Student: The target, a phasin domain-containing protein, has this sequence: MFKVEDFQNYGKEQFETAVNSATTVQNGLHAIATAYGDYTKKSFEDTKSYVEKLSGVKSLDKVLEVQTEYAKSAYETFVADSQKIAGLYSDLAKQAFKPLEGLAAKFTPPAAH

The starting design, an 83-residue minibinder, reads: SLEEFRRLKLRVIARAQAKILVEMVREEMDDEDEEEVIEDIRRAAEEEDFAEALERIEEKYDLPRLLRQAIENMIRFMRILRQ

This is the structural model for those sequences.
């Protein structure tokens, strides 16, 4: 038996699903923006350290040593952040497609097997 | 933007390296070109492409070996960072 109450509950569920999906996507975008901010902060700190260590250096061998330390730290920072950002984009894509999976299941005809 | 941040980093690094080169010029050069080379190095640090500007300085002047080696080292380093 179909009641008006059942129809109202269905509409409420659809609205809440839409709100939750929008909130999840917004949180995913915020996480990505935060990761870029963290990367730029770490990258600037590496650069500042390079400038400070280079101050007063008088030999080419010492310059090369400081350059090598910077390059190693910058590479490690870049790799770690690239992996984090790639994971965040993957998470966002999975969460953005969850509502579409439900809609696709409702409208996909049964497979002819 | 991330590109603007990258350009800022390269500018900061270029300025720090230019200070080292200026000190080396004052220690390694004792001729009439000294002040002209210093001014050109300082100007190079304000250009968008520090490595290219350093190449022009290296071509323009007959620089002492130690200073030439330092310039070439910094050119290579800046190019690695631009990639």
């Amino acid at each position: 038996m179909f009641k008006v109450e059942d129809f109202q509950n269905y509409g409420k569920e659809q609205f809440e699903t839409a709100v939750n999906s929008a909130t999840t996507v917004q949180n995913g975008l915020h996480a990505i923006a935060t990761a870029y901010g963290d990367y730029t902060k770490k990258s600037f700190e590496d650069t500042k350290s390079y400038v400070e260590k280079l101050s007063g250096v008088k030999s080419l061998d010492k310059v090369l040593e400081v350059q090598t330390e910077y390059a190693k730290s910058a590479y490690e920072t870049f790799v770690a952040d690239s992996q984090k950002i790639a994971g965040l984009y993957s998470d966002l894509a999975k969460q953005a497609f969850k509502p579409l999976e439900g809609l696709a299941a409702k409208f996909t005809p049964p497979a002819a097997h | 933007s991330l590109e603007e941040f990258r350009r800022l980093k390269l500018r900061v690094i270029a300025r720090a390296q230019a200070k080292i080169l200026v000190e080396m010029v004052r220690e390694e050069m004792d001729d009439e070109d000294e002040e002209e080379v210093i001014e050109d190095i300082r100007r190079a640090a304000e250009e968008e492409d520090f490595a290219e500007a350093l190449e022009r300085i290296e071509e323009k002047y007959d620089l002492p070996r130690l200073l030439r080696q330092a310039i070439e080292n910094m050119i290579r380093f800046m190019r690695i960072l631009r990639q």

Where do they meet?

Tutor: The binder's helices 1 and 4 lie against a mostly helical target surface. It runs from the target's Tyr36 and Tyr39, past Phe44, Thr47, Tyr50 and Tyr70, to Leu54, Leu60 and a loop holding Val57 and Lys58. All structures and binding effects here are computed, not measured, and may be mistaken. Each variant is built on the best design so far, called the reference, and compared with it.

Student: What does Q17Y+Q69T do? The binder's Gln17 hydrogen-bonds to target Tyr50, and its Gln69 grazes target Leu60.

Tutor: The pair is predicted to be tolerated, without displacing the reference. Tyr17 keeps that bond, adds one to target Gln67 and packs against target Tyr50 and Leu54, while Thr69 meets Leu60. Losing the salt bridge from binder Glu27 to target Lys58 may offset these gains.

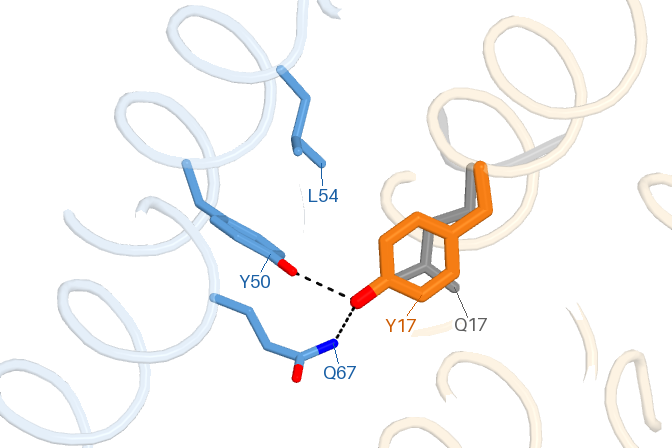
Q17Y beside target Tyr50, Leu54 and Gln67, with the old side chain gray, the new one orange and target residues blue. These views use one predicted model apiece and draw its polar contacts as dashes; the text counts only contacts that most of the models share.

Student: And L2Y? Leu2 rests against target Tyr36 and Tyr39.

Tutor: It scores far below the reference. The variant has no reliable placement on the target, so contacts cannot tell us why.

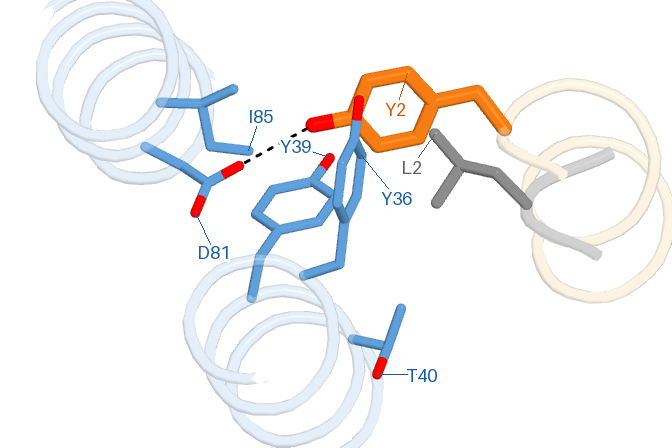
L2Y with target Tyr36, Tyr39, Thr40, Asp81 and Ile85.

Student: What about A16P+Q17F? Ala16 touches target Val51, beside the bond from Gln17 to target Tyr50.

Tutor: This is a much poorer predicted binder, with no dependable pose. Proline can disrupt a helix and phenylalanine cannot make that hydrogen bond, so either could be responsible.

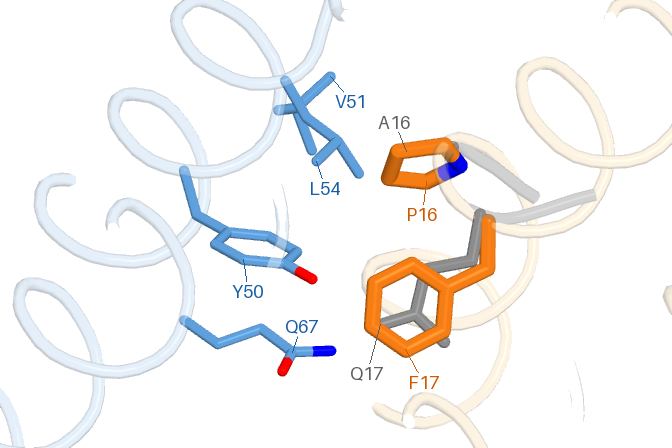
A16P+Q17F overlaid on the reference pose, near target Tyr50, Val51, Leu54 and Gln67.

Student: Phe5 sits against target Thr40, Ser43 and Phe44. How does F5Y fare?

Tutor: It is predicted to be very damaging, and its position is uncertain. Perhaps the added hydroxyl lacks room or a partner there.

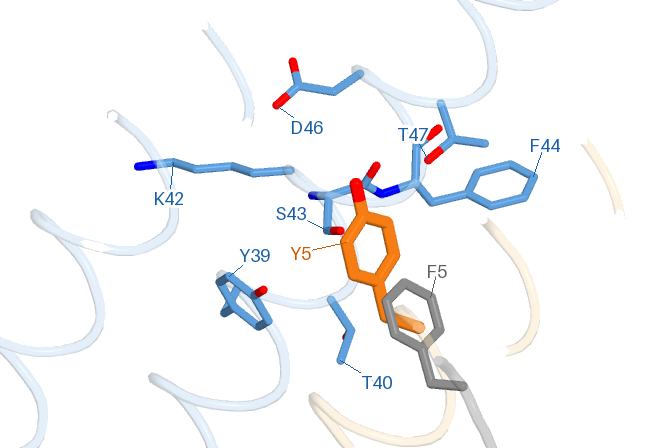
F5Y overlaid on the reference pose, among target residues including Thr40, Ser43 and Phe44.

Student: And F5Q+Q17A, changing that same ring and the glutamine bonded to target Tyr50?

Tutor: The variant is far inferior by the score and finds no convincing pose. It gives up both a hydrophobic ring and a hydrogen-bonding group, and their effects cannot be separated.

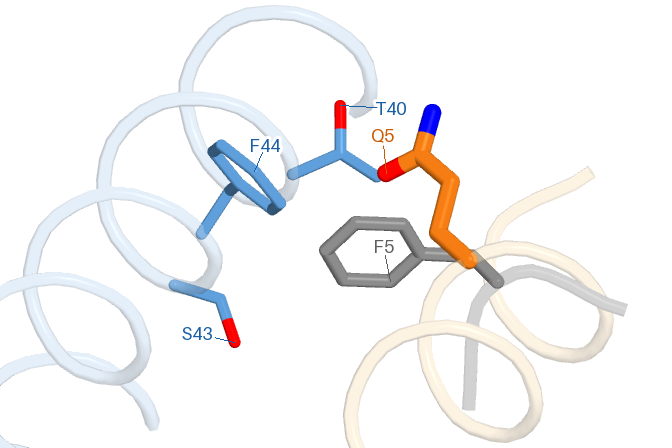
F5Q overlaid on the reference pose, with target Thr40, Ser43 and Phe44.

Student: What if A16G removes the methyl group touching target Val51?

Tutor: It is predicted to bind much worse, with no trustworthy placement. Glycine offers less packing and favors a helix less, which may matter in this design.

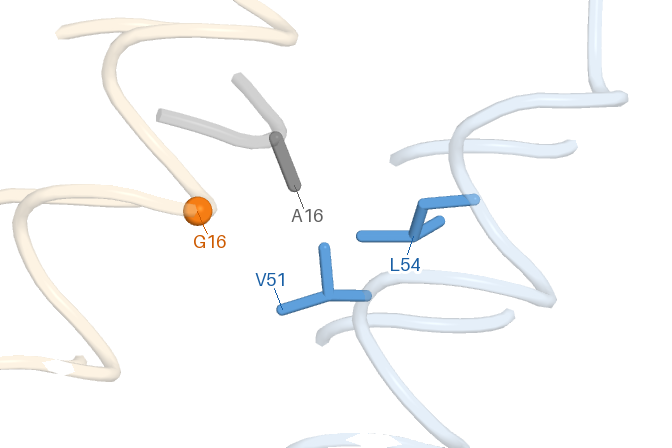
A16G near target Val51 and Leu54.

Student: Ala70, on helix 4, only brushes target Leu60. What does A70V do?

Tutor: It falls far below the reference in score, and no clear pose emerges. Valine branches close to the backbone, which might sit badly in this helix.

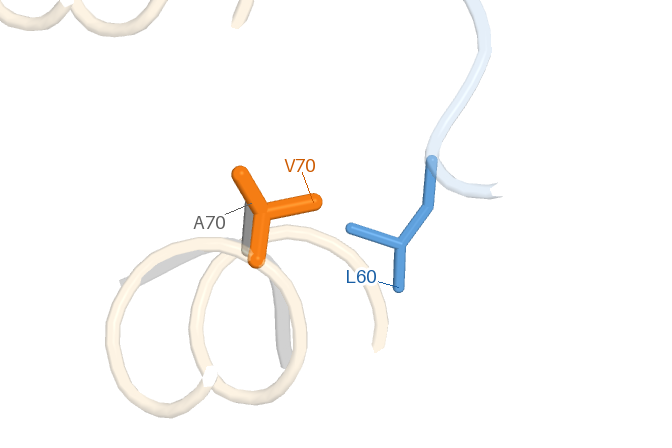
A70V overlaid on the reference pose, next to target Leu60.

Student: Next is L8F+N73L. Leu8 has no lasting target contact, while Asn73 touches target Leu60 and hydrogen-bonds to target Gln67.

Tutor: The pair is superior by the score and becomes the reference. Phe8 reaches target Phe44. Leu73 stays against Leu60 without the hydrogen bond, and binder Leu66 joins it there. More hydrophobic coverage probably helps, though neither substitution can be credited alone.

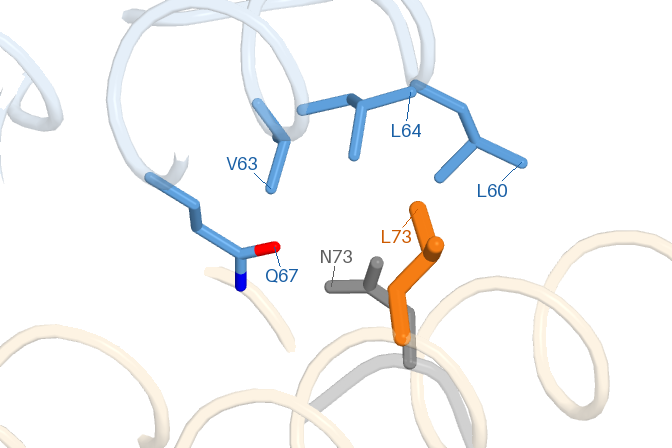
N73L among target Leu60, Val63, Leu64 and Gln67.

Student: How about F8I+E23Y? Phe8 now leans on target Phe44, and Glu23 skims target Lys58.

Tutor: The variant is predicted to bind far worse, and its pose is unreliable. Isoleucine may not reach Phe44, but the new tyrosine could also be the cause.

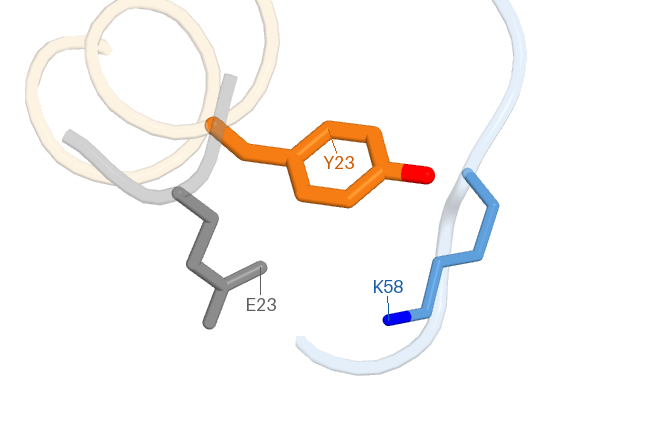
E23Y near target Lys58.

Student: What does L2Y do in this reference, where Leu2 still lies against target Tyr36 and Tyr39?

Tutor: Here it is predicted to be advantageous, and it is carried forward. Tyr2 keeps both contacts and hydrogen-bonds to target Asp81, as leucine cannot. The backbone of binder Ser1 also bonds to Tyr36, and binder Phe5 reaches Tyr39. Perhaps L8F+N73L steadies the interface enough for tyrosine to be useful.

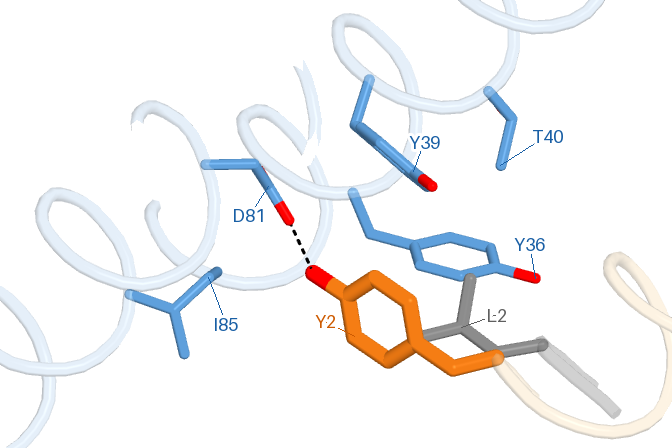
L2Y in the newer design, with target Tyr36, Tyr39, Thr40, Asp81 and Ile85.

Student: And I20W? Ile20 contacts target Leu54 and Ser55.

Tutor: That gives a better predicted binder, our new reference. Trp20 spans target Leu54, Leu60 and Val63 and hydrogen-bonds to the backbone of target Val57, although binder Gln69 loses touch with Leu60. A broad ring with an NH donor seems to suit this hydrophobic patch beside a loop.

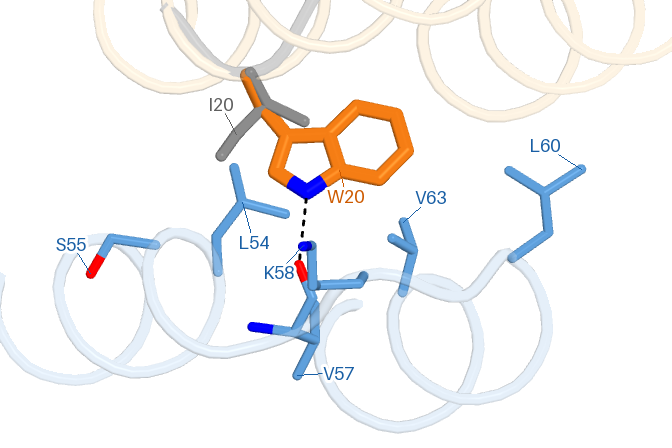
I20W with target Leu54, Ser55, Val57, Lys58, Leu60 and Val63.

Student: What happens with A70K, at the alanine just grazing target Leu60?

Tutor: It scores about level, so the reference stays. Lys70 lies against Leu60 and bonds to the backbone of target Lys58. Binder Trp20 leaves Leu60 and gains a bond to the backbone of target Leu54, so the changes may roughly cancel.

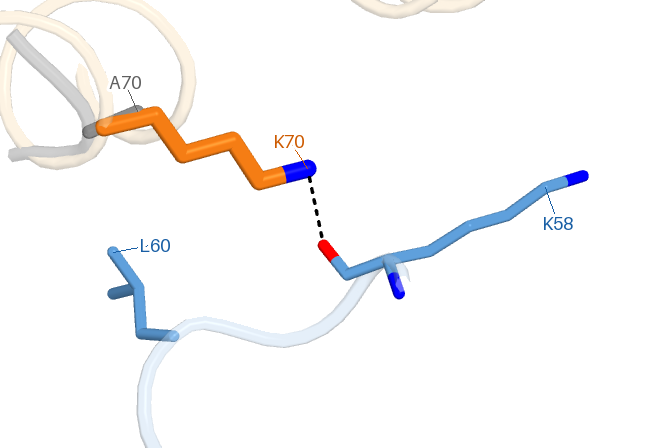
A70K beside target Lys58 and Leu60.

Student: Phe77 nestles against target Tyr50, Gln67 and Tyr70. What of F77D?

Tutor: The prediction is heavily damaging, with no credible pose. A short, charged side chain presumably cannot replace a ring in that largely aromatic setting.

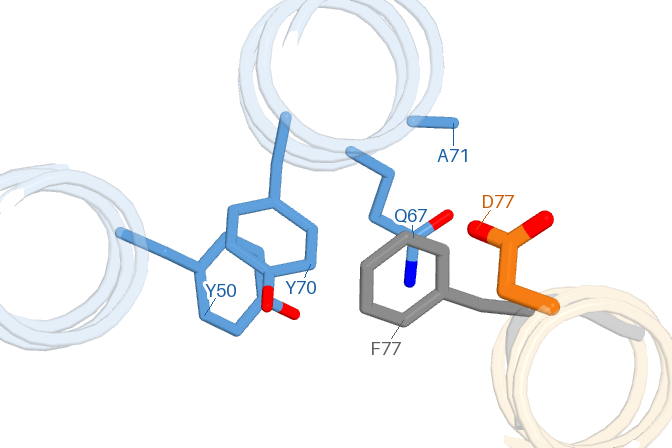
F77D overlaid on the reference pose, with target Tyr50, Gln67, Tyr70 and Ala71.

Student: And S1Y+F5L? Ser1 bonds through its backbone to target Tyr36, and Phe5 covers target Tyr39, Thr40, Ser43 and Phe44.

Tutor: Together they are inferior by the score. Tyr1 packs against Tyr36 and bonds to Thr40, but Leu5 misses Ser43. Leucine may fill the space less well, though the substitutions are confounded.

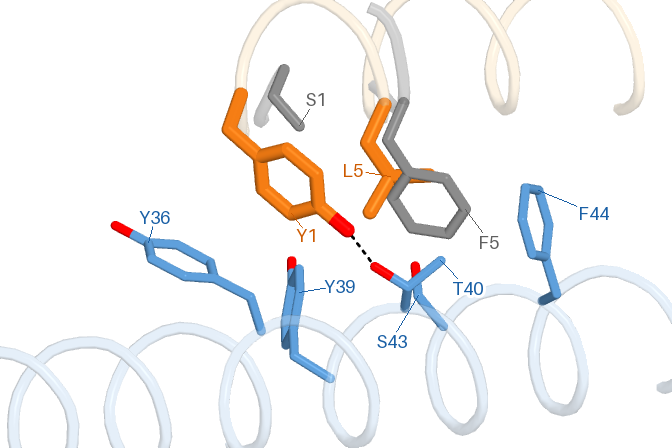
S1Y+F5L with target Tyr36, Tyr39, Thr40, Ser43 and Phe44.

Student: What about V12A+A70E? Val12 rests on target Thr47, and Ala70 is at the fringe of target Leu60.

Tutor: Predicted binding is much worse, and the placement is doubtful. Reduced packing on Thr47 or an acid near Leu60 could each explain it.

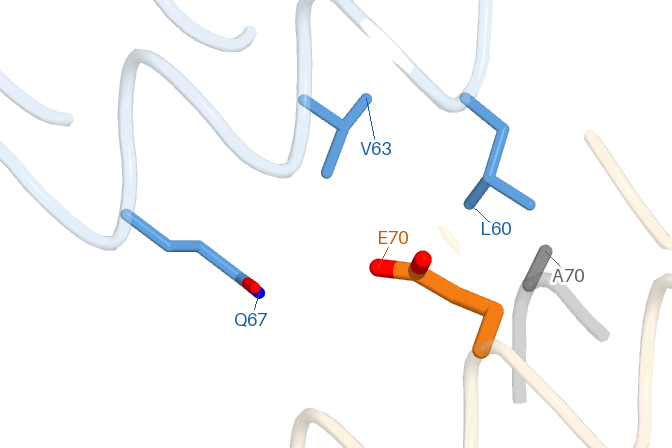
A70E near target Leu60, Val63 and Gln67.

Student: Then Q17F+E48D? Gln17 still bonds to target Tyr50, while Glu48, in a binder loop, makes no consistent contact.

Tutor: This variant scores far below the reference. Phe17 meets target Leu54 but loses the bond, and binder Trp20 and Leu73 both leave target Leu60. Since Tyr17 keeps the bond in a tolerated variant, a polar group may matter here. Asp48 stays clear of the target but could affect the fold.

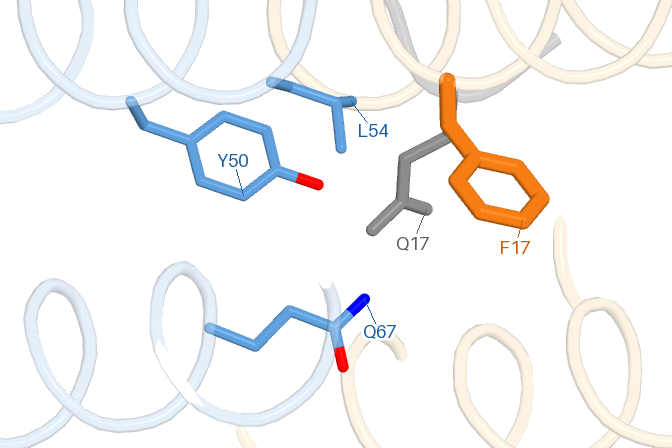
Q17F with target Tyr50, Leu54 and Gln67.

Student: How does F8E+I13W do? Phe8 contacts target Phe44, and Ile13 sits among target Thr47, Tyr50 and Tyr70.

Tutor: It makes a far poorer predicted binder, lacking a settled pose. Glutamate puts a charge by a hydrophobic ring, and tryptophan may crowd the space isoleucine fills. Either might be enough.

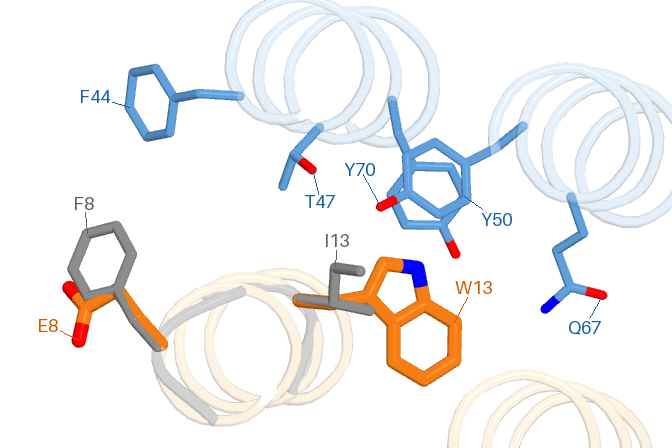
F8E+I13W overlaid on the reference pose, with target Phe44, Thr47, Tyr50, Gln67 and Tyr70.

Student: And A16G in the present reference, with Ala16 still against target Val51?

Tutor: This time it is predicted to be tolerated, and the reference is unchanged. Gly16 only skims target Val51 and Leu54. Binder Gln17 and Met74 move onto Leu54, while Trp20 leaves target Leu60. The more extensive interface may depend less on one methyl group.

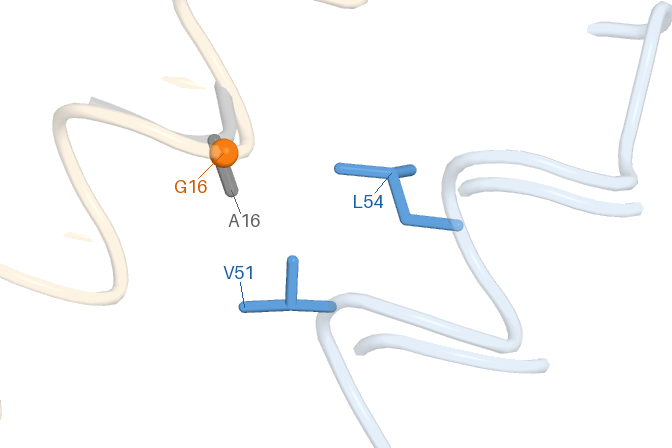
A16G in the later design, near target Val51 and Leu54.

Student: Lys9 packs against target Ser43 and hydrogen-bonds to it. What does K9D do?

Tutor: It is predicted to bind worse. Asp9 keeps the bond but not the packing, while binder Phe5 loses target Tyr39 and binder Phe8 loses target Phe44. Lysine's long hydrocarbon stem probably contributes something that the bond alone does not.

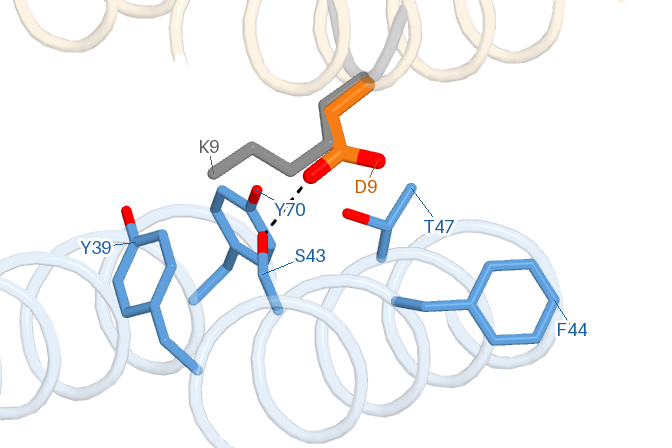
K9D with target Tyr39, Ser43, Phe44, Thr47 and Tyr70.

Student: Which design is best overall?

Tutor: The one carrying L2Y+L8F+I20W+N73L, which scores far above the start and has a confidently modelled interface. Its sequence is: SYEEFRRFKLRVIARAQAKWLVEMVREEMDDEDEEEVIEDIRRAAEEEDFAEALERIEEKYDLPRLLRQAIELMIRFMRILRQ

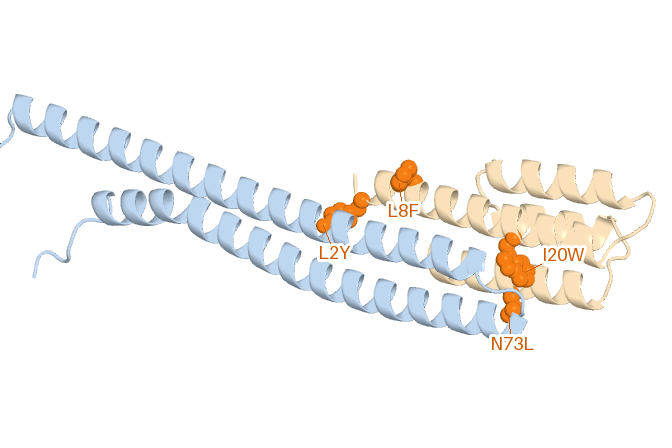
The final complex, with the target pale blue, the binder pale orange and side chains that differ from the start as orange spheres.

Student: So what does this target want from a binder?

Tutor: The predictions favor a long hydrophobic face with well-placed hydrogen bonds. On helix 1, that means Tyr2 reaching target Asp81, Phe5 and Phe8 against target Phe44, and Trp20 across target Leu54, Leu60 and Val63. Between them, Lys9 offers target Ser43 both packing and a bond, aliphatic Val12 and Ile13 cover target Thr47, and position 17 seems to need a hydrogen-bonding partner for target Tyr50. On helix 4, they favor Phe77 and Leu81 against target Tyr70, with Leu66 and Leu73 on target Leu60. Support for Phe8 and Leu73 comes only as a pair.

They disfavor aspartate at binder positions 9 and 77, tyrosine at 5 and, in the starting design, valine at 70. Variants that shrink Phe5, Phe8 or Val12, enlarge Ile13 or put proline at 16 also fare poorly, though each carries a second substitution. Context matters too: L2Y and A16G are both predicted to be very damaging at the start, yet once other contacts are in place, the first is favored and the second tolerated.